# Fitting a nanobody to a charged helical surface

A surface rich in charged side chains is already well served by water, and a binder has to repay every bond to water that it breaks. This site on a HEPN domain-containing protein from Pyrobaculum poses that problem: it is mostly helical, with acidic, basic and nonpolar side chains close together.

The target sequence is: MERFAGVHLKWYQRHISHMASALEAAEDGDGRSACYHAYQAVTALLSGILGLDPDTPGAVMKTLKSLLLKVSEEVPQDVEKCADRLEKGYFGEESACVECAEAITDYLHQFLNLPHNT

The starting nanobody (VHH) is: QGQLVESGGGLVQPGGSLRLSCADAGDDISKYYLAWYRQAPGKERELVARISKSGYTVYADFVKGRFTISRDNAKSTLYLQMNSLKPEDTAMYYCARARYGIDEDSFDYWGQGTRVTVSA

In silico complex, binder last:
Amino acid sequence: MERFAGVHLKWYQRHISHMASALEAAEDGDGRSACYHAYQAVTALLSGILGLDPDTPGAVMKTLKSLLLKVSEEVPQDVEKCADRLEKGYFGEESACVECAEAITDYLHQFLNLPHNT
Amino acid sequence: QGQLVESGGGLVQPGGSLRLSCADAGDDISKYYLAWYRQAPGKERELVARISKSGYTVYADFVKGRFTISRDNAKSTLYLQMNSLKPEDTAMYYCARARYGIDEDSFDYWGQGTRVTVSA
Repeated sequence: MERFAGVHLKWYQRHISHMASALEAAEDGDGRSACYHAYQAVTALLSGILGLDPDTPGAVMKTLKSLLLKVSEEVPQDVEKCADRLEKGYFGEESACVECAEAITDYLHQFLNLPHNT
Repeated sequence: QGQLVESGGGLVQPGGSLRLSCADAGDDISKYYLAWYRQAPGKERELVARISKSGYTVYADFVKGRFTISRDNAKSTLYLQMNSLKPEDTAMYYCARARYGIDEDSFDYWGQGTRVTVSA
């Protein structure tokens, strides 16, 4: 099983790919696509941290907030607010999805085995 | 802990330009979400622009391309280039930083402000 930063490589690659797509969609003015990809990027990173099998069909049926609580017992209020915004944006309510995905990703950084501090 | 200090405000005629700076003398701004807010006398404080850690920007509707927010992490400085200024832009301008959130109440550290006056 190939890993990067302590997570299955497939999950990490999905996270990076969706983050890039979210930024591109936001720059193109496509808020729906930006929110879709932002949500998928954070979900992929959380799934990787939780050690979920990336090849199991049937999609994770849990909310973004519930996944976040499985990773951390004490989630900062600002991170919870960003999770709520991403969830609302995924279901069609426009919000600051790219910014929120970046904030949650930055918070999740502490749960990764990243090489050398940059 | 850092200290945010705004500068660059002043008196300018309508149509003029100003560049605001916000320096963080005691901390590395690269880990923060940064924003400019403004407050006119008798009005509630309102977002002007914000910029994420990766440089993604969001502007208030009233900006309409007249202002540009930017950050220079190497100099630990936030900027606001303001062009085509209008009397309605007269306000105290504040810089602020947040670690994880983007709402006004997420910005937990604020500068003292720099005054911008646009008058004929």

All structures and binding changes here are computed predictions, not measurements. Residues are numbered sequentially along each chain, not by an antibody scheme. Every change is made to the binder, and each variant is built on the current lead, the best design so far.

## The CDR loops and the helical face

Can the S52T/Y56R variant out-bind the starting design? No, it is predicted to fall short. These CDR2 changes add a methyl group at 52 and replace an aromatic ring with a positive charge at 56. Neither design can be placed reliably on the target, so no contacts explain the result.

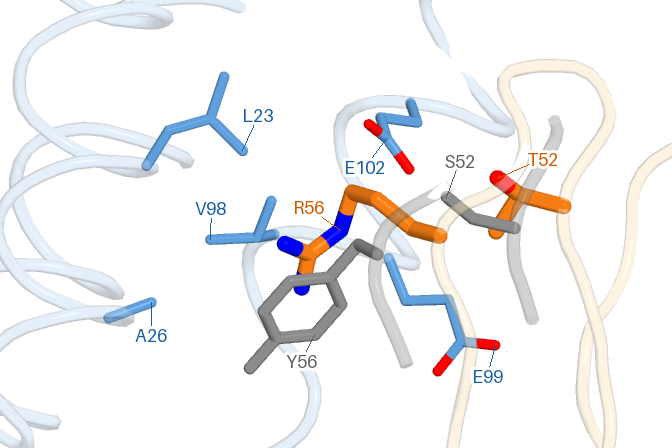
S52T/Y56R is shown with target L23, A26, V98, E99 and E102, with old side chains gray, new ones orange and target residues blue. Dashes in these pictures mark polar contacts in a single prediction; the description keeps to bonds found in a majority of the models.

Is binding lost with S106D? Yes, predicted binding declines. A neutral hydroxyl in CDR3 becomes a carboxylate, but the binder's placement is uncertain before and after, leaving the cause unknown. The starting design remains the current lead.

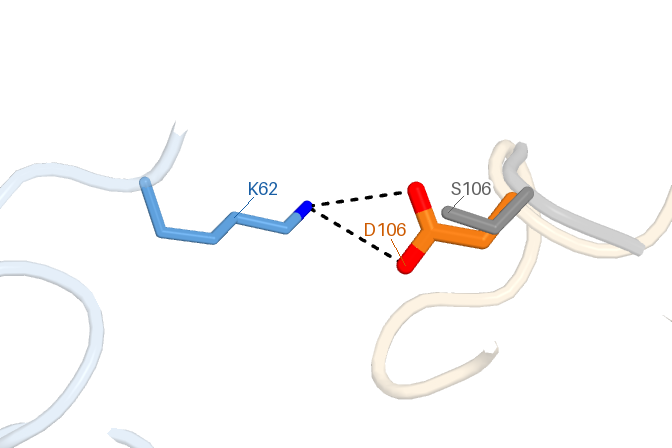
S106D is shown with target K62, with the old binder laid onto the new pose.

Does Y33F make the binder stick better? Yes, it greatly improves predicted binding, and this variant becomes the current lead. The binder now has a well-defined position, with F33 of CDR1 against target E99, E102 and A103. Only a hydroxyl has been removed, which suggests that this spot suits a bare ring and lacks the room or the partner for a buried polar tip.

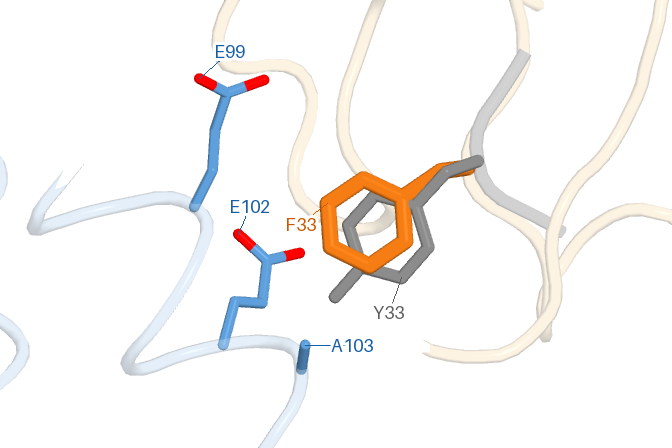
Y33F is shown with target E99, E102 and A103.

## CDR3, CDR2 and the target's charges

Can I102V/D103G out-bind the current lead? No, the prediction puts it far behind. In the lead's CDR3, I102 rests against target R85 and E99, while D103 forms a salt bridge with that same arginine. The variant has no reliable placement. A shorter nonpolar side chain, a missing charge or glycine's flexibility could each contribute.

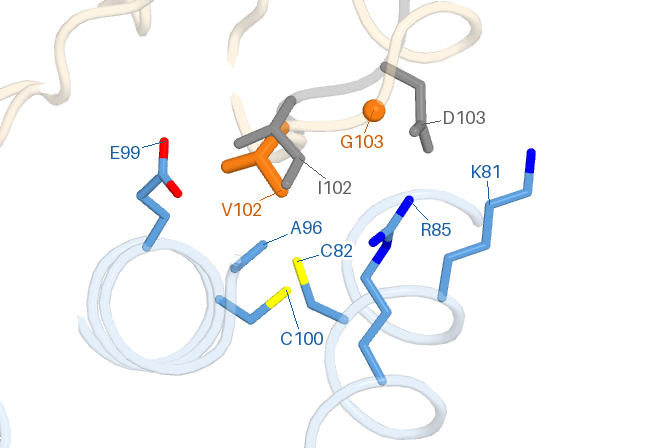
I102V/D103G is shown with target K81, C82, R85, A96, E99 and C100.

Is binding lost with R99Y/S106E? Yes, modelled binding drops sharply. In the lead, binder R99 makes a salt bridge with target D106, and binder S106 hydrogen-bonds to target D78. After these CDR3 changes, the complex is uncertain. Removing a positive charge and adding a negative one probably suits these acidic partners poorly, though the two effects cannot be separated.

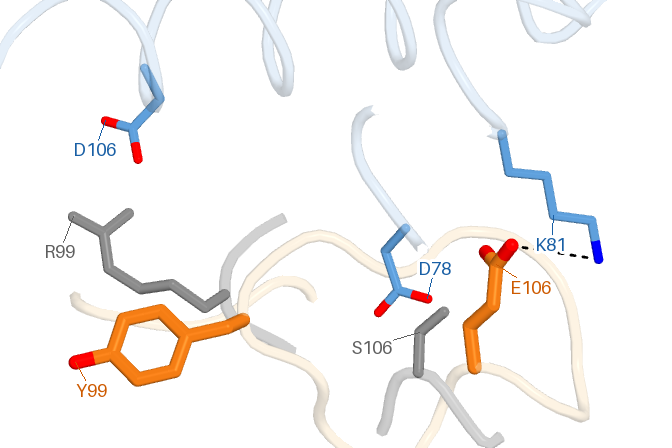
R99Y/S106E is shown with target D78, K81 and D106.

Does K53I/Y56R give a better grip on the target? No, it makes predicted binding much worse. Binder K53 has a salt bridge with target D106 and a backbone hydrogen bond to target E102; isoleucine merely touches the aspartate. Binder Y56 covers target L23, A26, V98 and E99, of which arginine keeps only V98. Binder Y100 also trades packing against target D106 for target P76. Lost charge pairing and lost packing may both matter.

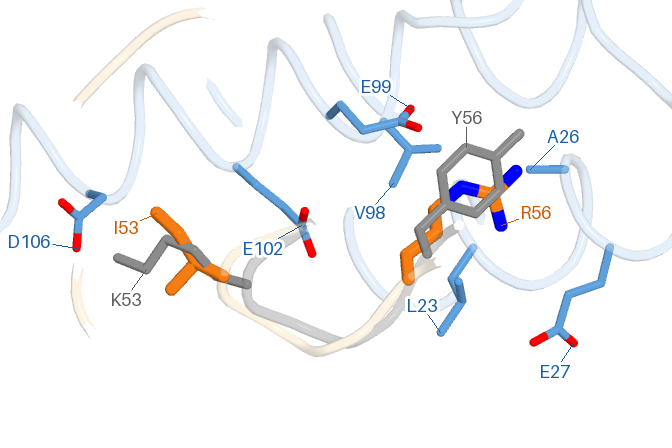
K53I/Y56R is shown with target L23, A26, V98, E99, E102 and D106.

Can the S52T/S106D variant out-bind the current lead? Yes, it is predicted to, and both changes are carried forward alongside Y33F. Binder T52 keeps serine's hydrogen bond to target E102 and adds packing against target E99 and E102. Binder D106 gives up serine's hydrogen bond to target D78 for salt bridges with target K81 and R85. Meanwhile, binder R99 switches its salt bridge from target D106 to target D78, and binder Y100 gains contact with target D78 and A103.

Closer packing and rearranged charge pairs could both help, so neither change gets sole credit. S106D alone sets the starting design back, which suggests that its value depends on the rest of the binder.

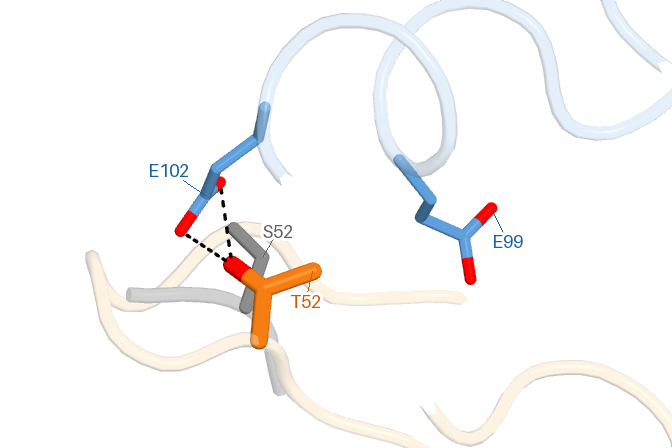
S52T is shown with target E99 and E102.

Does Y56W/D106T cost any binding? Yes, predicted binding falls steeply. Binder W56 keeps tyrosine's partners and also reaches target E27. Binder T106 touches target D78 and K81, but the salt bridges to target K81 and R85 are gone. Among other shifts, binder R99 loses its bridge to target D78, and binder Y100 its hydrogen bond to target D106. The disrupted polar network is a plausible cause, although the larger ring may also fit poorly.

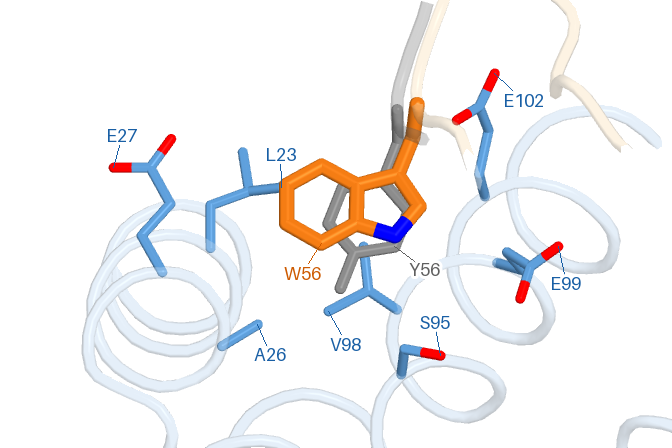
Y56W is shown with target L23, A26, E27, V98 and E99.

Does D103G help the binder stick? No, computed binding is much weaker. Glycine removes the carboxylate that pairs with target R85, and the binder's position becomes uncertain. This change is therefore damaging even without I102V, probably through the lost salt bridge, a looser CDR3 or both.

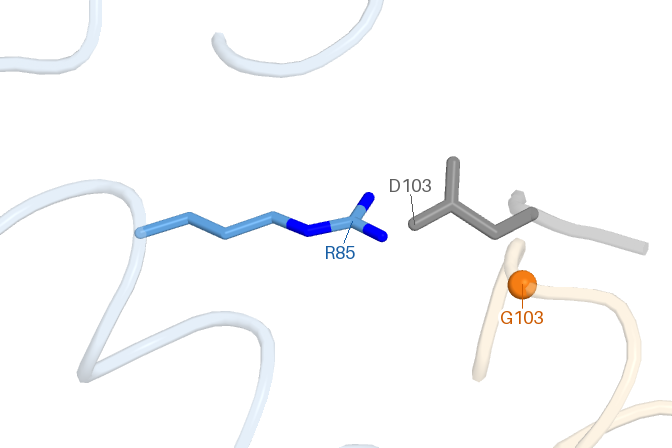
D103G is shown with target R85.

Can K53T bind more tightly than the current lead? No, it is expected to fall short. Binder T53 hydrogen-bonds to target E102, but it lacks lysine's packing and salt bridge with target D106. A long, positive side chain seems useful for reaching that aspartate, although the binder still finds a defined position without one.

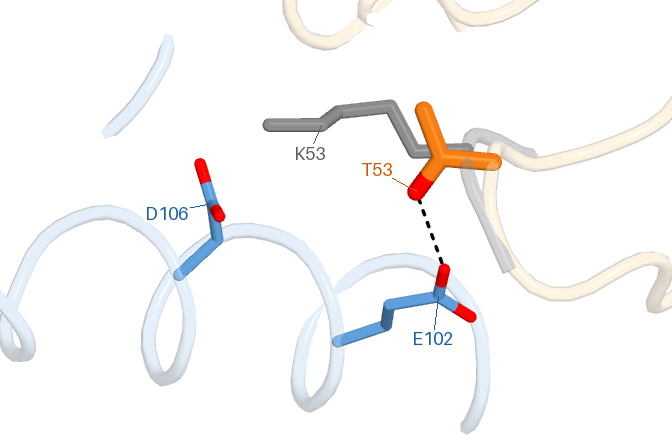
K53T is shown with target E102 and D106.

## Packing along the helix from target E99 to Y107

Is binding lost with F33V/R50Y? Yes, the predicted loss is large. In the lead, binder F33 lies against target E102 and A103, and R50 of CDR2 forms a salt bridge with target E99. The variant cannot be placed with confidence. Valine may be too small to replace the ring, and tyrosine cannot supply arginine's charge, but either change could be responsible.

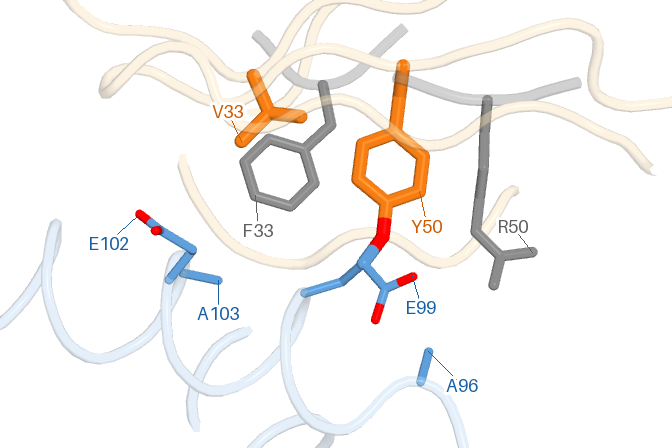
F33V/R50Y is shown with target A96, E99, E102 and A103.

Does Y100H make the binder hold on better? No, it makes modelled binding far worse. Y100 of CDR3 lies across target D78, V79, A103, D106 and Y107, hydrogen-bonding to target D106 and the backbone of target Y107. Histidine loses that backbone bond and the packing against target D78 and A103.

Elsewhere, binder R99 parts from target D78, and binder I102 from target A96 and C100, while binder D103 gains a salt bridge with target K81. The smaller ring apparently cannot span the same surface, and its neighbours seem to shift as a result.

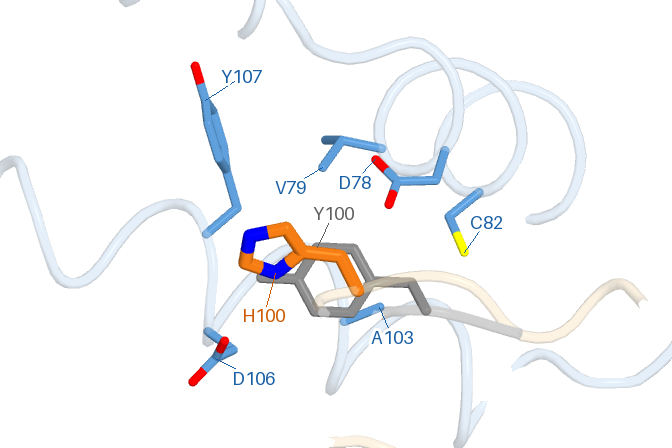
Y100H is shown with target D78, V79, A103, D106 and Y107.

Can the I102W variant out-bind the current lead? No, it is predicted to fall far short. Binder I102 nestles among target R85, A96, E99 and C100, whereas tryptophan leaves no dependable picture of the complex. Both are hydrophobic, so the likely trouble is the size and shape of the indole ring.

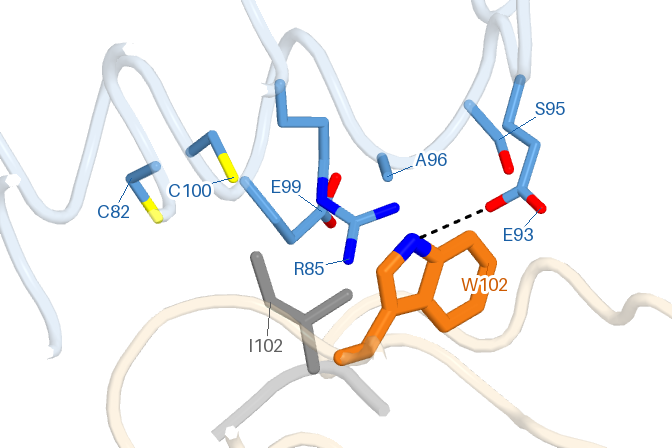
I102W is shown with target C82, R85, A96, E99 and C100.

## The CDR2 and CDR3 flanks

Does binding suffer with T52D/D106N? Yes, it declines greatly in the prediction, and the binder's placement becomes unclear. In the lead, binder T52 sits against target E99 and E102, which would probably repel an aspartate. Asparagine at binder 106 keeps roughly the same shape but lacks the charge that pairs with target K81 and R85. Either mismatch could account for the decline.

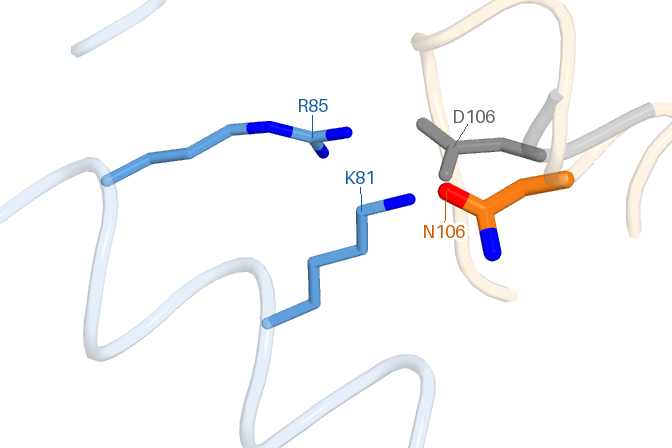
D106N is shown with target K81 and R85, with the variant laid onto the earlier design's pose.

Does R50Y/Y100N make the binder stick better? No, predicted binding is far poorer, with no trustworthy arrangement of the two proteins. The binder gives up both the charge that pairs with target E99 and the ring that reaches from target V79 to Y107. The result agrees with Y100H and F33V/R50Y, but it does not isolate the cost of R50Y.

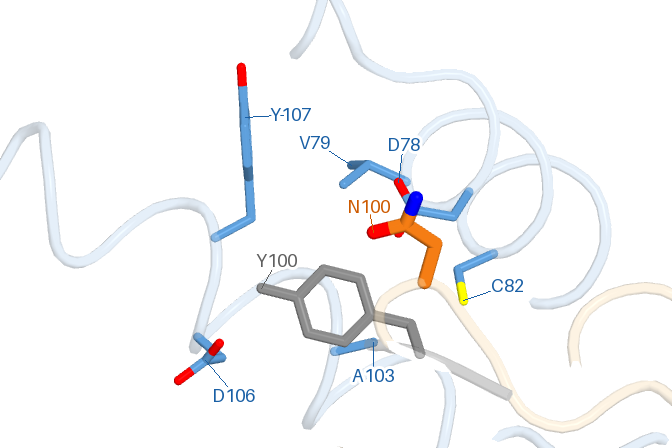
Y100N is shown with target D78, V79, A103, D106 and Y107, with the variant laid onto the earlier design's pose.

Can T52F/R99W outdo the current lead? No, its computed binding is much weaker, and its position is unresolved. Phenylalanine lacks the hydroxyl that binder T52 offers target E102, and tryptophan cannot replace the salt bridge from binder R99 to target D78. Bulky, neutral rings seem ill suited to one or both of these acidic spots.

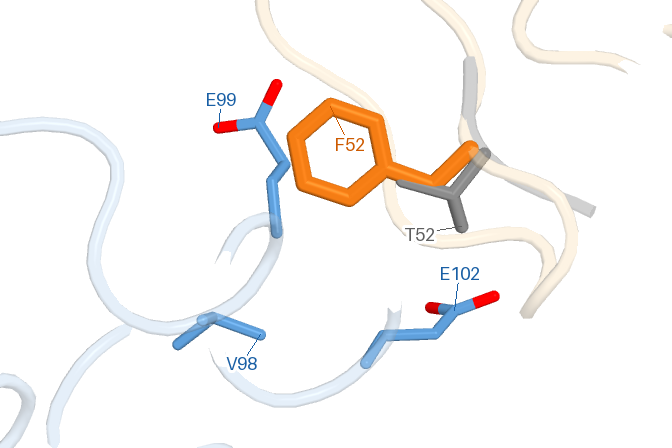
T52F is shown with target V98, E99 and E102, with the variant laid onto the earlier design's pose.

Is binding lost with Y56R alone? Yes, predicted binding drops heavily, and the binder no longer settles into a clear position. Binder Y56 lies on target L23, A26, V98 and E99, a mostly nonpolar patch that probably suits a flat ring better than a flexible, charged chain. Y56R may therefore also have burdened the earlier variants that carry it.

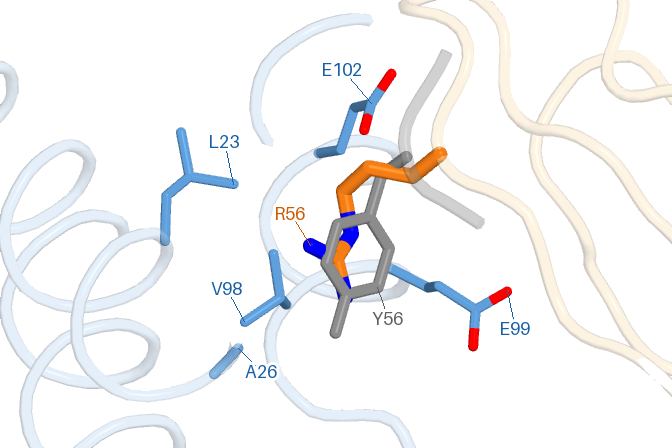
Y56R is shown with target L23, A26, V98, E99 and E102.

Does Y56D/D106E improve the binder's hold? No, expected binding is much worse, and the complex cannot be modelled reliably. Aspartate at binder 56 would bring a negative charge to the nonpolar patch beside target E99. Glutamate at binder 106 retains the charge for target K81 and R85 but has a longer reach. The first change looks harsher chemically, though this pair cannot clear the second.

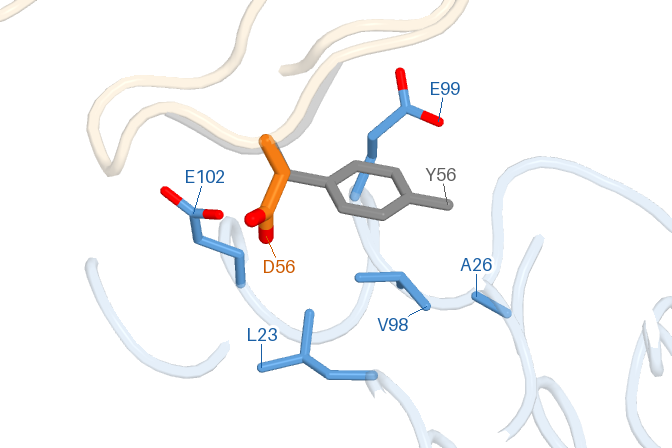
Y56D is shown with target L23, A26, V98, E99 and E102, with the variant laid onto the earlier design's pose.

## The whole interface

The best design overall carries Y33F/S52T/S106D and is predicted to bind far better than the start.

Its sequence is: QGQLVESGGGLVQPGGSLRLSCADAGDDISKYFLAWYRQAPGKERELVARITKSGYTVYADFVKGRFTISRDNAKSTLYLQMNSLKPEDTAMYYCARARYGIDEDDFDYWGQGTRVTVSA

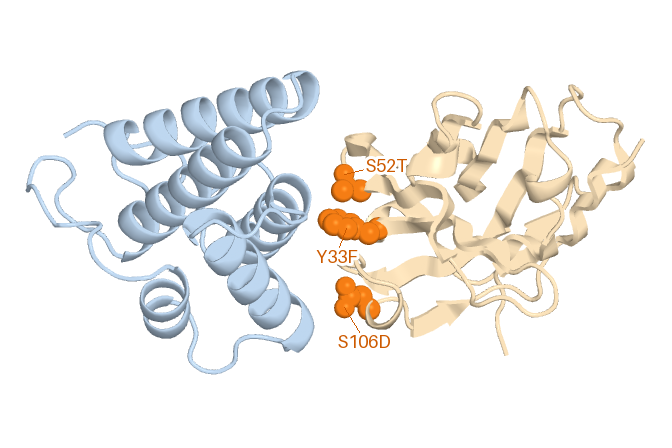
The final complex is shown with the target pale blue, the binder pale orange and the side chains changed by Y33F/S52T/S106D as orange spheres.

The predictions favor a binder that combines closely fitted packing with well-placed charges. For packing, they favor phenylalanine at 33 against target E102 and A103, the only gain traced to a single change. They also favor tyrosine at 56 on target L23, A26 and V98, tyrosine at 100 between target V79 and Y107, and a medium-sized aliphatic side chain, isoleucine, at 102.

Around these, the favored design matches charge locally. Binder R50, K53 and R99 meet target E99, D106 and D78, respectively, while binder D103 pairs with target R85 and binder D106 with target K81 and R85. Small polar residues, binder T52 and S54, hydrogen-bond to target E102. Among these polar positions, single changes support K53 and D103; the others rest on paired changes or, for S54, on modelled contacts alone.

The predictions argue against restoring the hydroxyl at binder 33, placing a charge at 56, shrinking the ring at 100, putting a bulky ring at 102, or neutralizing a side chain that already has an oppositely charged partner on the target.